Researcher: The target is a head stabilization/decoration protein from Plateaulakevirus, and the binder is a 65-residue minibinder.

Target: MNRLESVSQFYSDLVLGVVEASDIGYSVEEVSVTWAASMAAGALLKADGTWAAIADAANVASVLIDARVTREAQDFVVGTQYKLVVAKRALTLNKNLLKFSDGAINAAGVTALEAKGIKVTDKVVG

Starting binder: SSERERERRKHMRQIILKGEIIRYLMSKASKAFKEGDDKEFKRVVKTIITHAKEMIDHMEKILLL

Modelled complex:
Amino acid sequence: MNRLESVSQFYSDLVLGVVEASDIGYSVEEVSVTWAASMAAGALLKADGTWAAIADAANVASVLIDARVTREAQDFVVGTQYKLVVAKRALTLNKNLLKFSDGAINAAGVTALEAKGIKVTDKVVG
Amino acid sequence: SSERERERRKHMRQIILKGEIIRYLMSKASKAFKEGDDKEFKRVVKTIITHAKEMIDHMEKILLL
């Protein structure tokens, strides 16, 4: 198996498309995220900053995209809130990296994200 | 090659994304500065620096391709 790639190469795989020239705070924003065990970039978040379970699919409000969580995960304390950058709208994300707390994203999660203007694809864009 | 071109596009997407993030955070830093919230100002500036370093890393990589 190949070695794990750098954090920058990992985040090249998560965000597959950006719509430029939006208003400040339209596509990305900083929210208070309640840290959970095994949480990583691609986590599907509810409006209150908690990690959504599959049962919460309709309540997904954003996606954790802050690269610091991958680089610094060992320093994060479960149950503590951290101000982290999330995707809100106008981005295209890699479906294969999107996670509920109890499983991979499903059709309901995709529907919820697309209703908010976040596109989800499993196609690698070159 | 098409692999080199694909890598250049990946880095360019990250540069654009970091630009969106930094613009948002600069607005937040400006608000904290105007309100005299020194603790929040310093926190946001440190966050901007982190994202800017990541942006620079992508810029350097694209220049090598």

What is the site like?

Modeller: The target's strands offer a nonpolar patch around Val15, Val28, Val85 and Leu91, plus charged Glu30 and Lys83. Its helices contribute Ser8, Tyr11 and Arg71. All structures and effects on binding here are computed, not measured. Each design is compared with the baseline, the best binder so far.

Researcher: What is the verdict on swapping binder Arg23 to Tyr, Glu40 to Gln and Lys61 to Thr? Arg23 grazes target Ala21, Ser22 and Ile24, Glu40 lies near like-charged target Glu30, and Lys61 brushes target Ser8.

Modeller: Unfavourable; predicted binding goes down sharply. Tyr23 rests on target Ile24 and Thr61 on target Glu5, while Gln40 has no lasting partner. Binder Tyr24 loses its contact with target Ile24, which may contribute, but no single swap can be blamed.

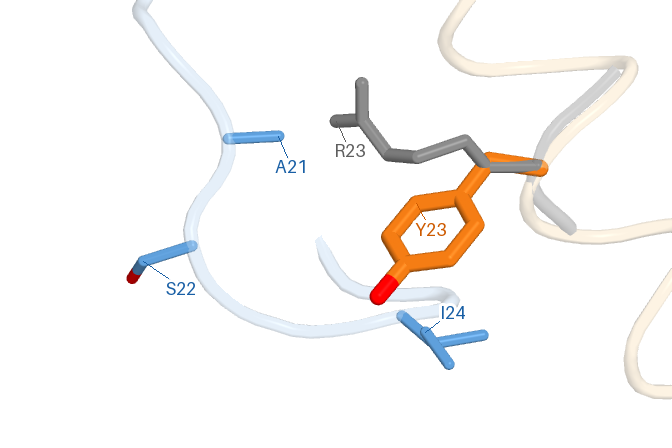
Arg23 to Tyr near target Ala21, Ser22 and Ile24, with the old side chain gray, the new one orange and target residues blue. These views use one predicted model apiece and draw its polar contacts as dashes; some don't hold up in repeat predictions, and the text doesn't count them.

Researcher: Would Tyr24 to Arg, Glu40 to Pro and Arg43 to Gly keep, gain or lose binding? Tyr24 covers target Ile24, Gly25, Glu29 and Glu30, hydrogen-bonding to the Glu30 backbone. Glu40 sits near that glutamate, while Arg43 forms a salt bridge with it and leans on target Lys83.

Modeller: It is expected to lose much of its binding, and no reliable bound arrangement emerges. Proline and glycine both tend to destabilize helices, so the binder's second helix may suffer.

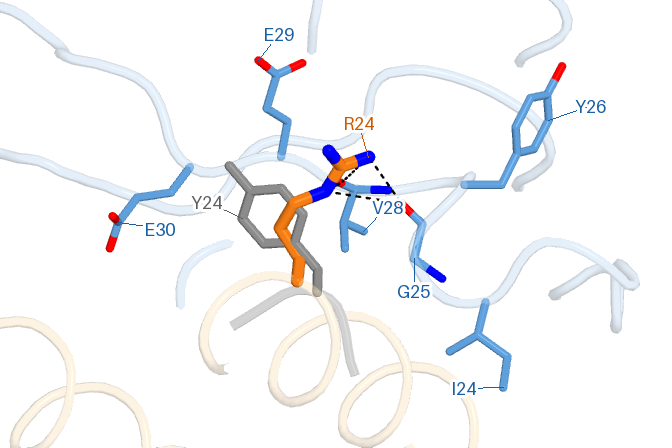
Tyr24 to Arg, with target Ile24, Val28, Glu29 and Glu30.

Researcher: What do Lys10 to Glu, Leu17 to Gly and Ile21 to Ala do to affinity? Lys10 skims target Asp13, Leu17 sits against target Val15 and Leu91, and Ile21 against target Val28 and Val85.

Modeller: They greatly reduce predicted affinity, and the binder cannot be placed with confidence. Stripping two large nonpolar side chains probably leaves the target's patch uncovered, though the charge reversal may also matter.

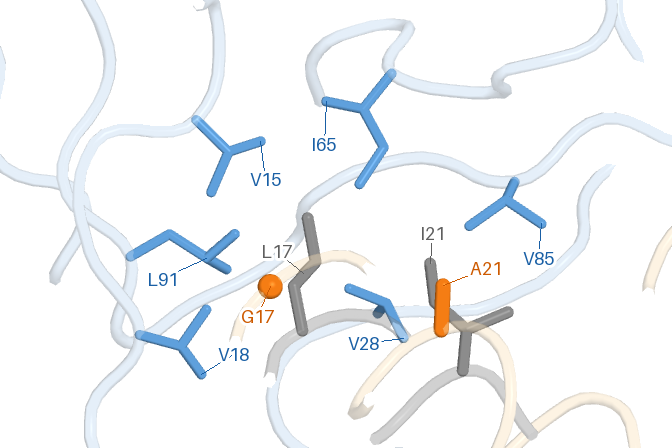
Leu17 to Gly and Ile21 to Ala, with target Val15, Val28, Val85 and Leu91.

Researcher: With binder Tyr24 to Ser, Ser27 to Asp and Arg43 to His, would binding suffer? Tyr24 and Arg43 both engage target Glu30, and Ser27 just reaches target Ile24.

Modeller: Yes, modelled binding suffers badly. Ser24 hydrogen-bonds to the target's Val28 backbone, Asp27 meets target Ile24, and His43 stays against target Lys83. Losing the tyrosine's broad contact and the arginine's salt bridge probably outweighs these.

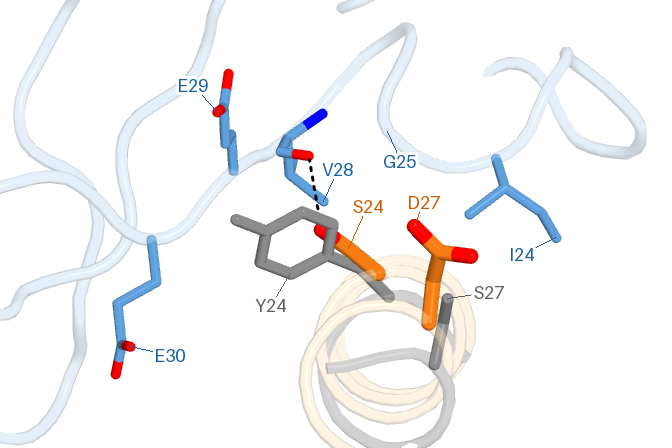
Tyr24 to Ser and Ser27 to Asp, with target Ile24, Val28 and Glu30.

Researcher: Does Arg43 to Tyr alone improve binding? The arginine pairs with target Glu30 but also presses against positive target Lys83.

Modeller: No, it makes predicted binding far worse. Tyr43 touches target Lys83 and hydrogen-bonds to its backbone, but the salt bridge is gone. Pairing with Glu30 seems worth more than relieving the repulsion from Lys83.

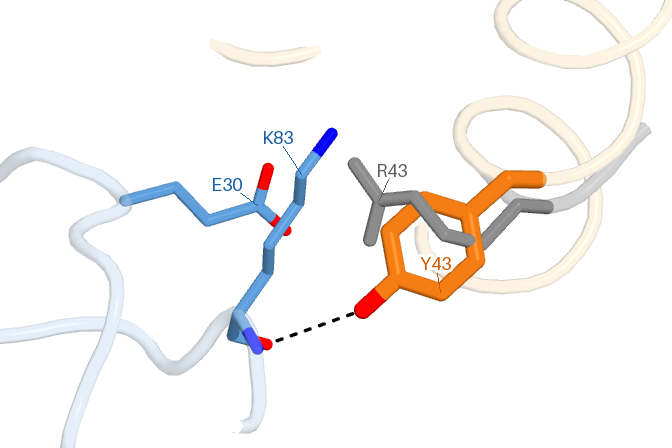
Arg43 to Tyr, with target Glu30 and Lys83.

Researcher: Label Arg6 to His as gain, loss or neutral. Binder Arg6 has no persistent target contact.

Modeller: Neutral, by prediction, so the starting binder remains the baseline. His6 reaches target Gly126, and binder Arg23 hydrogen-bonds to the target's Ala21 backbone. These contacts may be too peripheral to matter.

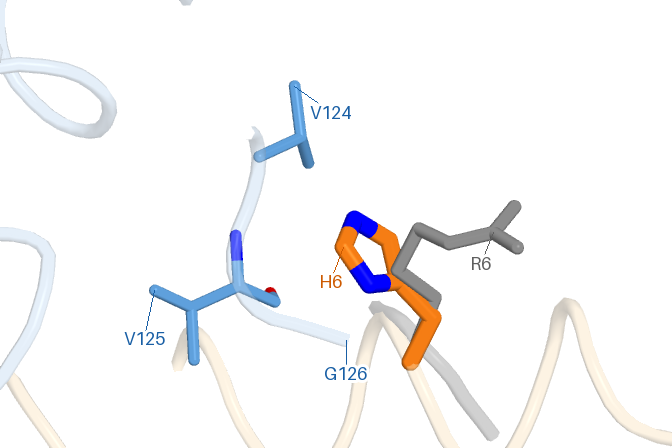
Arg6 to His, with target Val124, Val125 and Gly126.

Researcher: What verdict would you give Tyr24 to Leu? The tyrosine lies across target Ile24, Gly25, Glu29 and Glu30, with its backbone hydrogen bond to the last.

Modeller: Favourable; computed binding goes up, and this becomes the baseline. Leu24 nestles against target Ile24, Val28 and Glu29, and binder Glu20 gains a hydrogen bond to target Ser27. Target Glu30 loses the tyrosine's hydrogen bond and its salt bridge with binder Lys28, but a snug nonpolar fit may more than compensate.

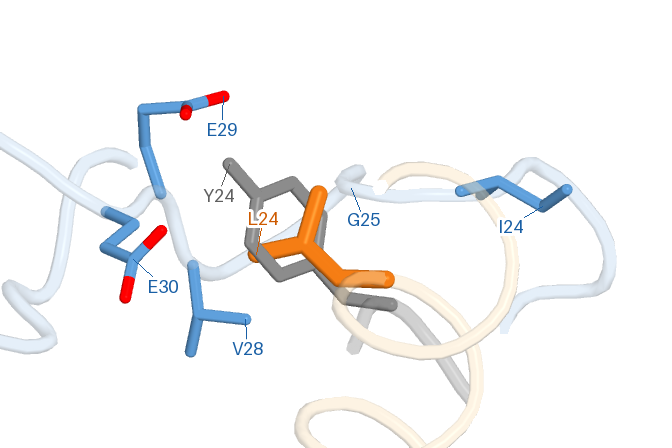
Tyr24 to Leu, with target Ile24, Val28, Glu29 and Glu30.

Researcher: Would binder Arg6 to Asn, Glu20 to Leu and Ile21 to Trp keep, gain or lose binding? Arg6 now touches target Gly126. Glu20 hydrogen-bonds to target Tyr26 and Ser27 and touches Val28, while Ile21 sits on target Val28 and Val85.

Modeller: A large loss is predicted, with no dependable placement on the target. Tryptophan may be too bulky for the space by the valines, although its effect is not isolated.

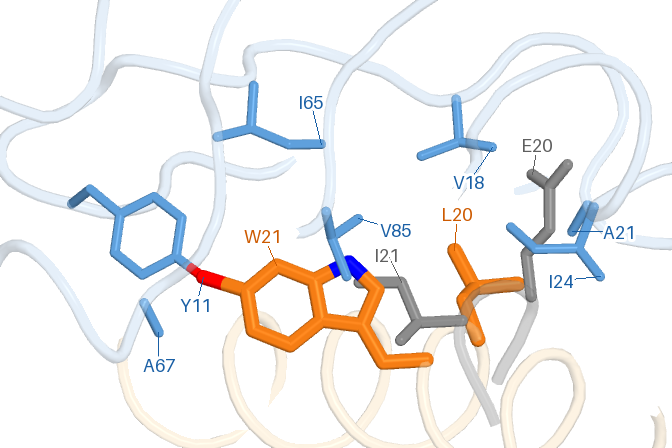
Glu20 to Leu and Ile21 to Trp, with target Tyr11, Val18, Ile65 and Val85.

Researcher: What do Arg9 to Gly, Gln14 to Phe and Lys28 to Val do to affinity? Arg9 grazes target Gly126, Gln14 hydrogen-bonds to the target's Tyr11 backbone, and Lys28 now pairs with target Glu29 while touching Glu30.

Modeller: They reduce modelled affinity. Phe14 lies against target Tyr11, Val28 hardly reaches target Glu30, and Gly9 has no stable contact. Binder Glu20 also loses a hydrogen bond to target Ser27. The missing polar interactions, or glycine loosening the helix, could explain it.

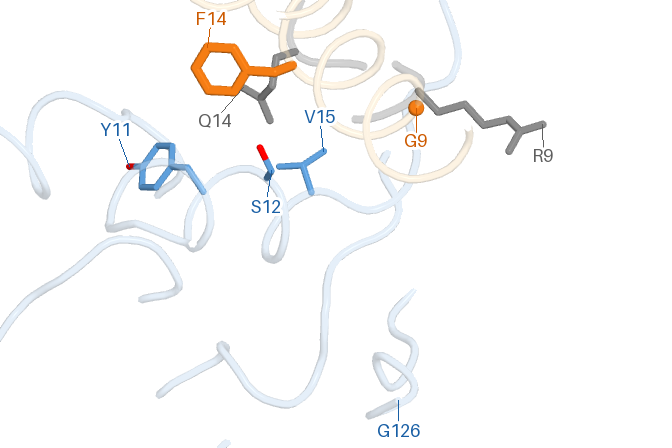
Gln14 to Phe and Arg9 to Gly, with target Tyr11, Ser12, Val15 and Gly126.

Researcher: If binder Leu24 to Ile were made, would binding suffer? The leucine contacts target Ile24, Val28 and Glu29.

Modeller: Yes, binding is predicted to suffer. Isoleucine touches the same residues, so those contacts don't explain it. Elsewhere, binder Lys28 regains its bridge to target Glu30, but binder Lys10 leaves target Ser12 and binder Glu20 loses a hydrogen bond to target Ser27. Branching nearer the backbone may shift how the helix sits.

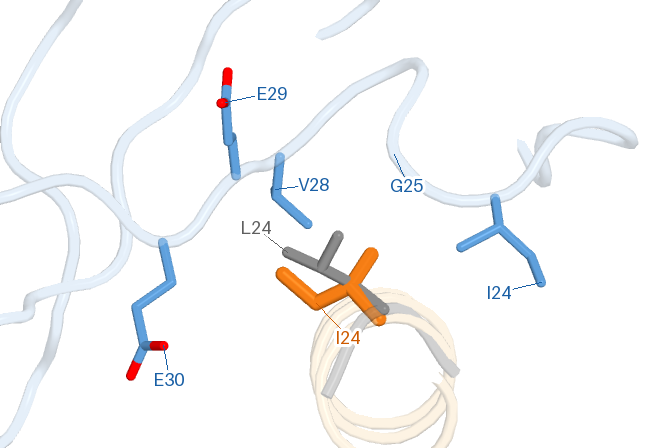
Binder Leu24 to Ile, with target Ile24, Val28 and Glu29.

Researcher: Do binder Gln14 to Leu, Glu20 to Ile and Lys53 to Glu improve binding? Gln14 hydrogen-bonds to target Tyr11, Glu20 to target Tyr26 and Ser27, and Lys53 has no regular partner.

Modeller: Yes, predicted binding improves, and all three join the baseline. Leu14 covers target Tyr11 and Ser12, Ile20 meets target Val28, and Glu53 forms a salt bridge with target Arg71. Binder Arg13 adds a hydrogen bond to the target's Ser12 backbone. Nonpolar burial and charge pairing together plausibly repay the lost hydrogen bonds.

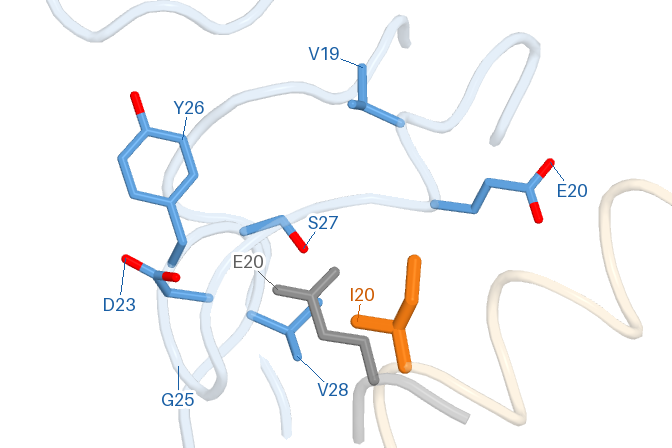
Binder Glu20 to Ile, with target Tyr26, Ser27 and Val28.

Researcher: Is the design with Lys10 to Gln, Ile16 to Val and Glu54 to Arg a gain, a loss or neutral? Lys10 touches target Ser12 near Lys123, Ile16 rests on target Glu20, and Glu54 pairs with target Arg71.

Modeller: A predicted loss. Gln10 only brushes target Ser12 and Asp13, Val16 meets target Val18, and binder Ile20 loses target Val28. Arg54 puts a positive charge against target Arg71, and turning attraction into repulsion is a likely contributor.

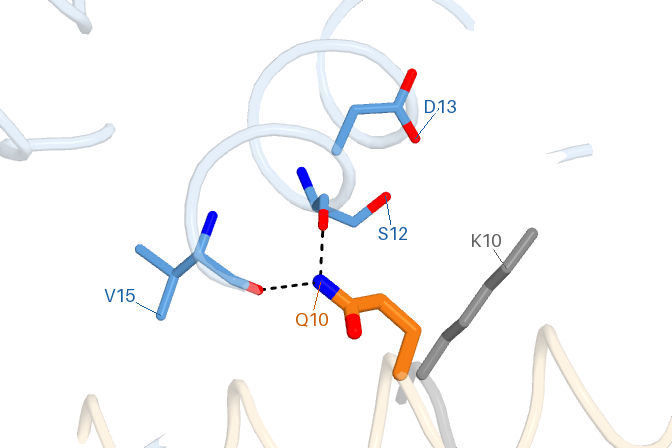
Lys10 to Gln, with target Ser12, Asp13 and Val15.

Researcher: What is your verdict on Lys18 to Phe, Leu24 to Tyr and Glu54 to Gln? Lys18 skims target Ala67, Leu24 contacts target Ile24, Val28 and Glu29, and Glu54 bridges to target Arg71.

Modeller: Favourable; predicted binding goes up, making this the baseline. Phe18 settles against target Tyr11. Gln54 touches target Val7 and hydrogen-bonds to target Ser8 and Arg71. Tyr24 keeps leucine's partners and recovers target Gly25 and Glu30, including the backbone hydrogen bond. Binder Lys28 now pairs with target Glu30 instead of Glu29, and binder Glu40 with target Lys83. Since leucine beats tyrosine in the earlier single swap, the other swaps may supply the gain, or the changed surroundings may suit tyrosine.

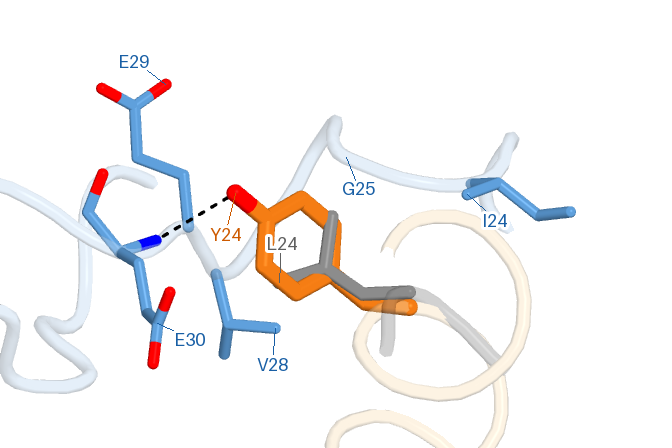
Leu24 to Tyr, with target Ile24, Gly25, Val28, Glu29 and Glu30.

Researcher: Is Asp57 to Glu expected to keep, gain or lose binding? Asp57 touches target Leu4 and hydrogen-bonds to target Ser8, near negative target Glu5.

Modeller: It is expected to keep it, and the baseline stands. Glu57 lacks that hydrogen bond but touches target Leu4 and Glu5, and binder Lys61 also settles against Glu5. The changes may offset each other.

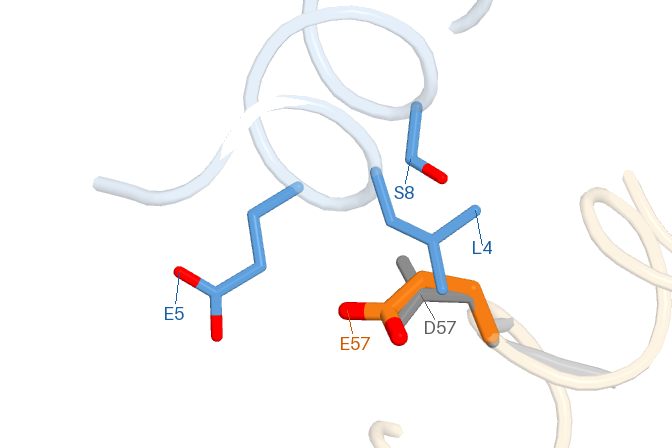
Asp57 to Glu, with target Leu4, Glu5 and Ser8.

Researcher: What does Leu64 to Ala do to affinity? Binder Leu64 makes no sustained target contact.

Modeller: It leaves computed affinity about the same and is not carried forward. Alanine finds no partner either, presumably because this position lies outside the interface.

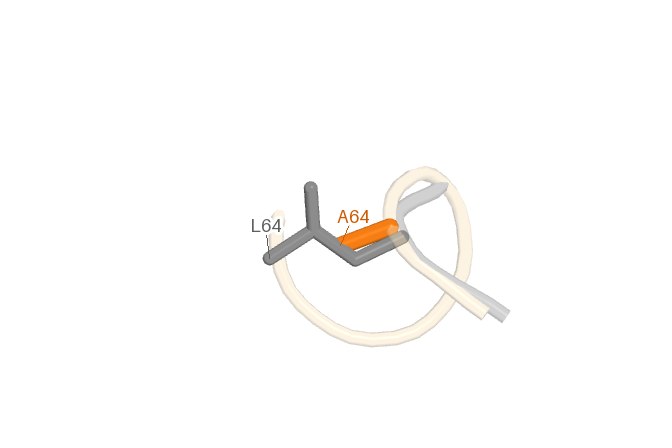
Leu64 to Ala, with no target residue near enough to draw.

Researcher: Would binding suffer with Ala52 to Ser, Glu60 to Lys and Leu64 to Ala? None of these binder residues consistently touches the target.

Modeller: No, predicted binding holds roughly steady, and the baseline is unchanged. The replacements also stay clear of the target, which probably explains why even a charge reversal is tolerated.

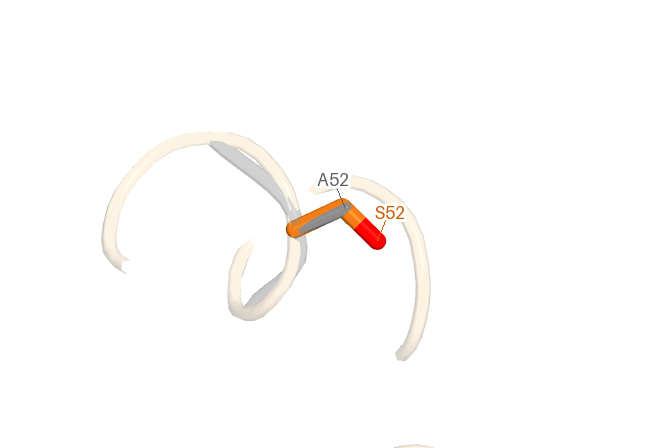
Ala52 to Ser, with no target residue near enough to draw.

Researcher: Which design is best overall?

Modeller: The one carrying Gln14 to Leu, Lys18 to Phe, Glu20 to Ile, Lys53 to Glu and Glu54 to Gln, with Tyr24 restored. Its predicted binding is far better than the starting binder's, and its interface is modelled with confidence.

Final binder: SSERERERRKHMRLIILFGIIIRYLMSKASKAFKEGDDKEFKRVVKTIITHAEQMIDHMEKILLL

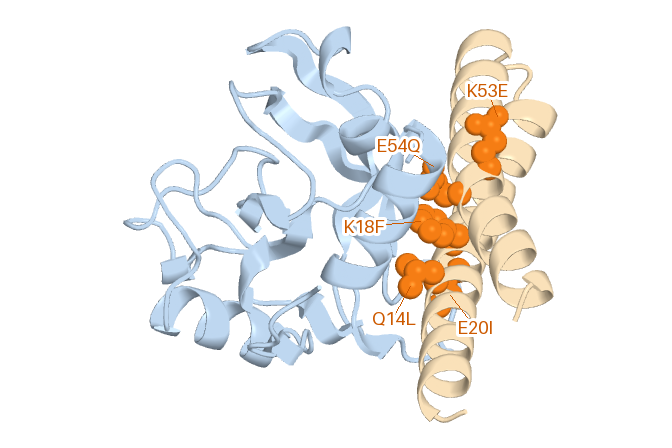
The final complex, with the target pale blue, the binder pale orange and side chains that differ from the start as orange spheres.

Researcher: What does this target want from a binder?

Modeller: On the binder's first helix, the predictions favour a nonpolar face: Leu17, Ile20 and Ile21 over target Val15, Val28, Val85 and Leu91, with Leu14 and Phe18 against target Tyr11. Binder Arg13 adds hydrogen bonds to the target's backbone. Binder position 24 suits leucine or, in the final setting, tyrosine.

Around that face, they favour positive Arg43 and Lys28 by target Glu30, and negative Glu53 and polar Gln54 by target Arg71. Of these preferences, only those at binder positions 24 and 43 rest on single swaps.

They disfavour replacing binder Arg43 with an uncharged residue or putting isoleucine at 24. Combined swaps also caution against shrinking binder positions 17 and 21, tryptophan at 21, positive charge at 54, and glycine or proline within the helices. The swaps at binder positions 52, 60 and 64, away from the target, make little predicted difference.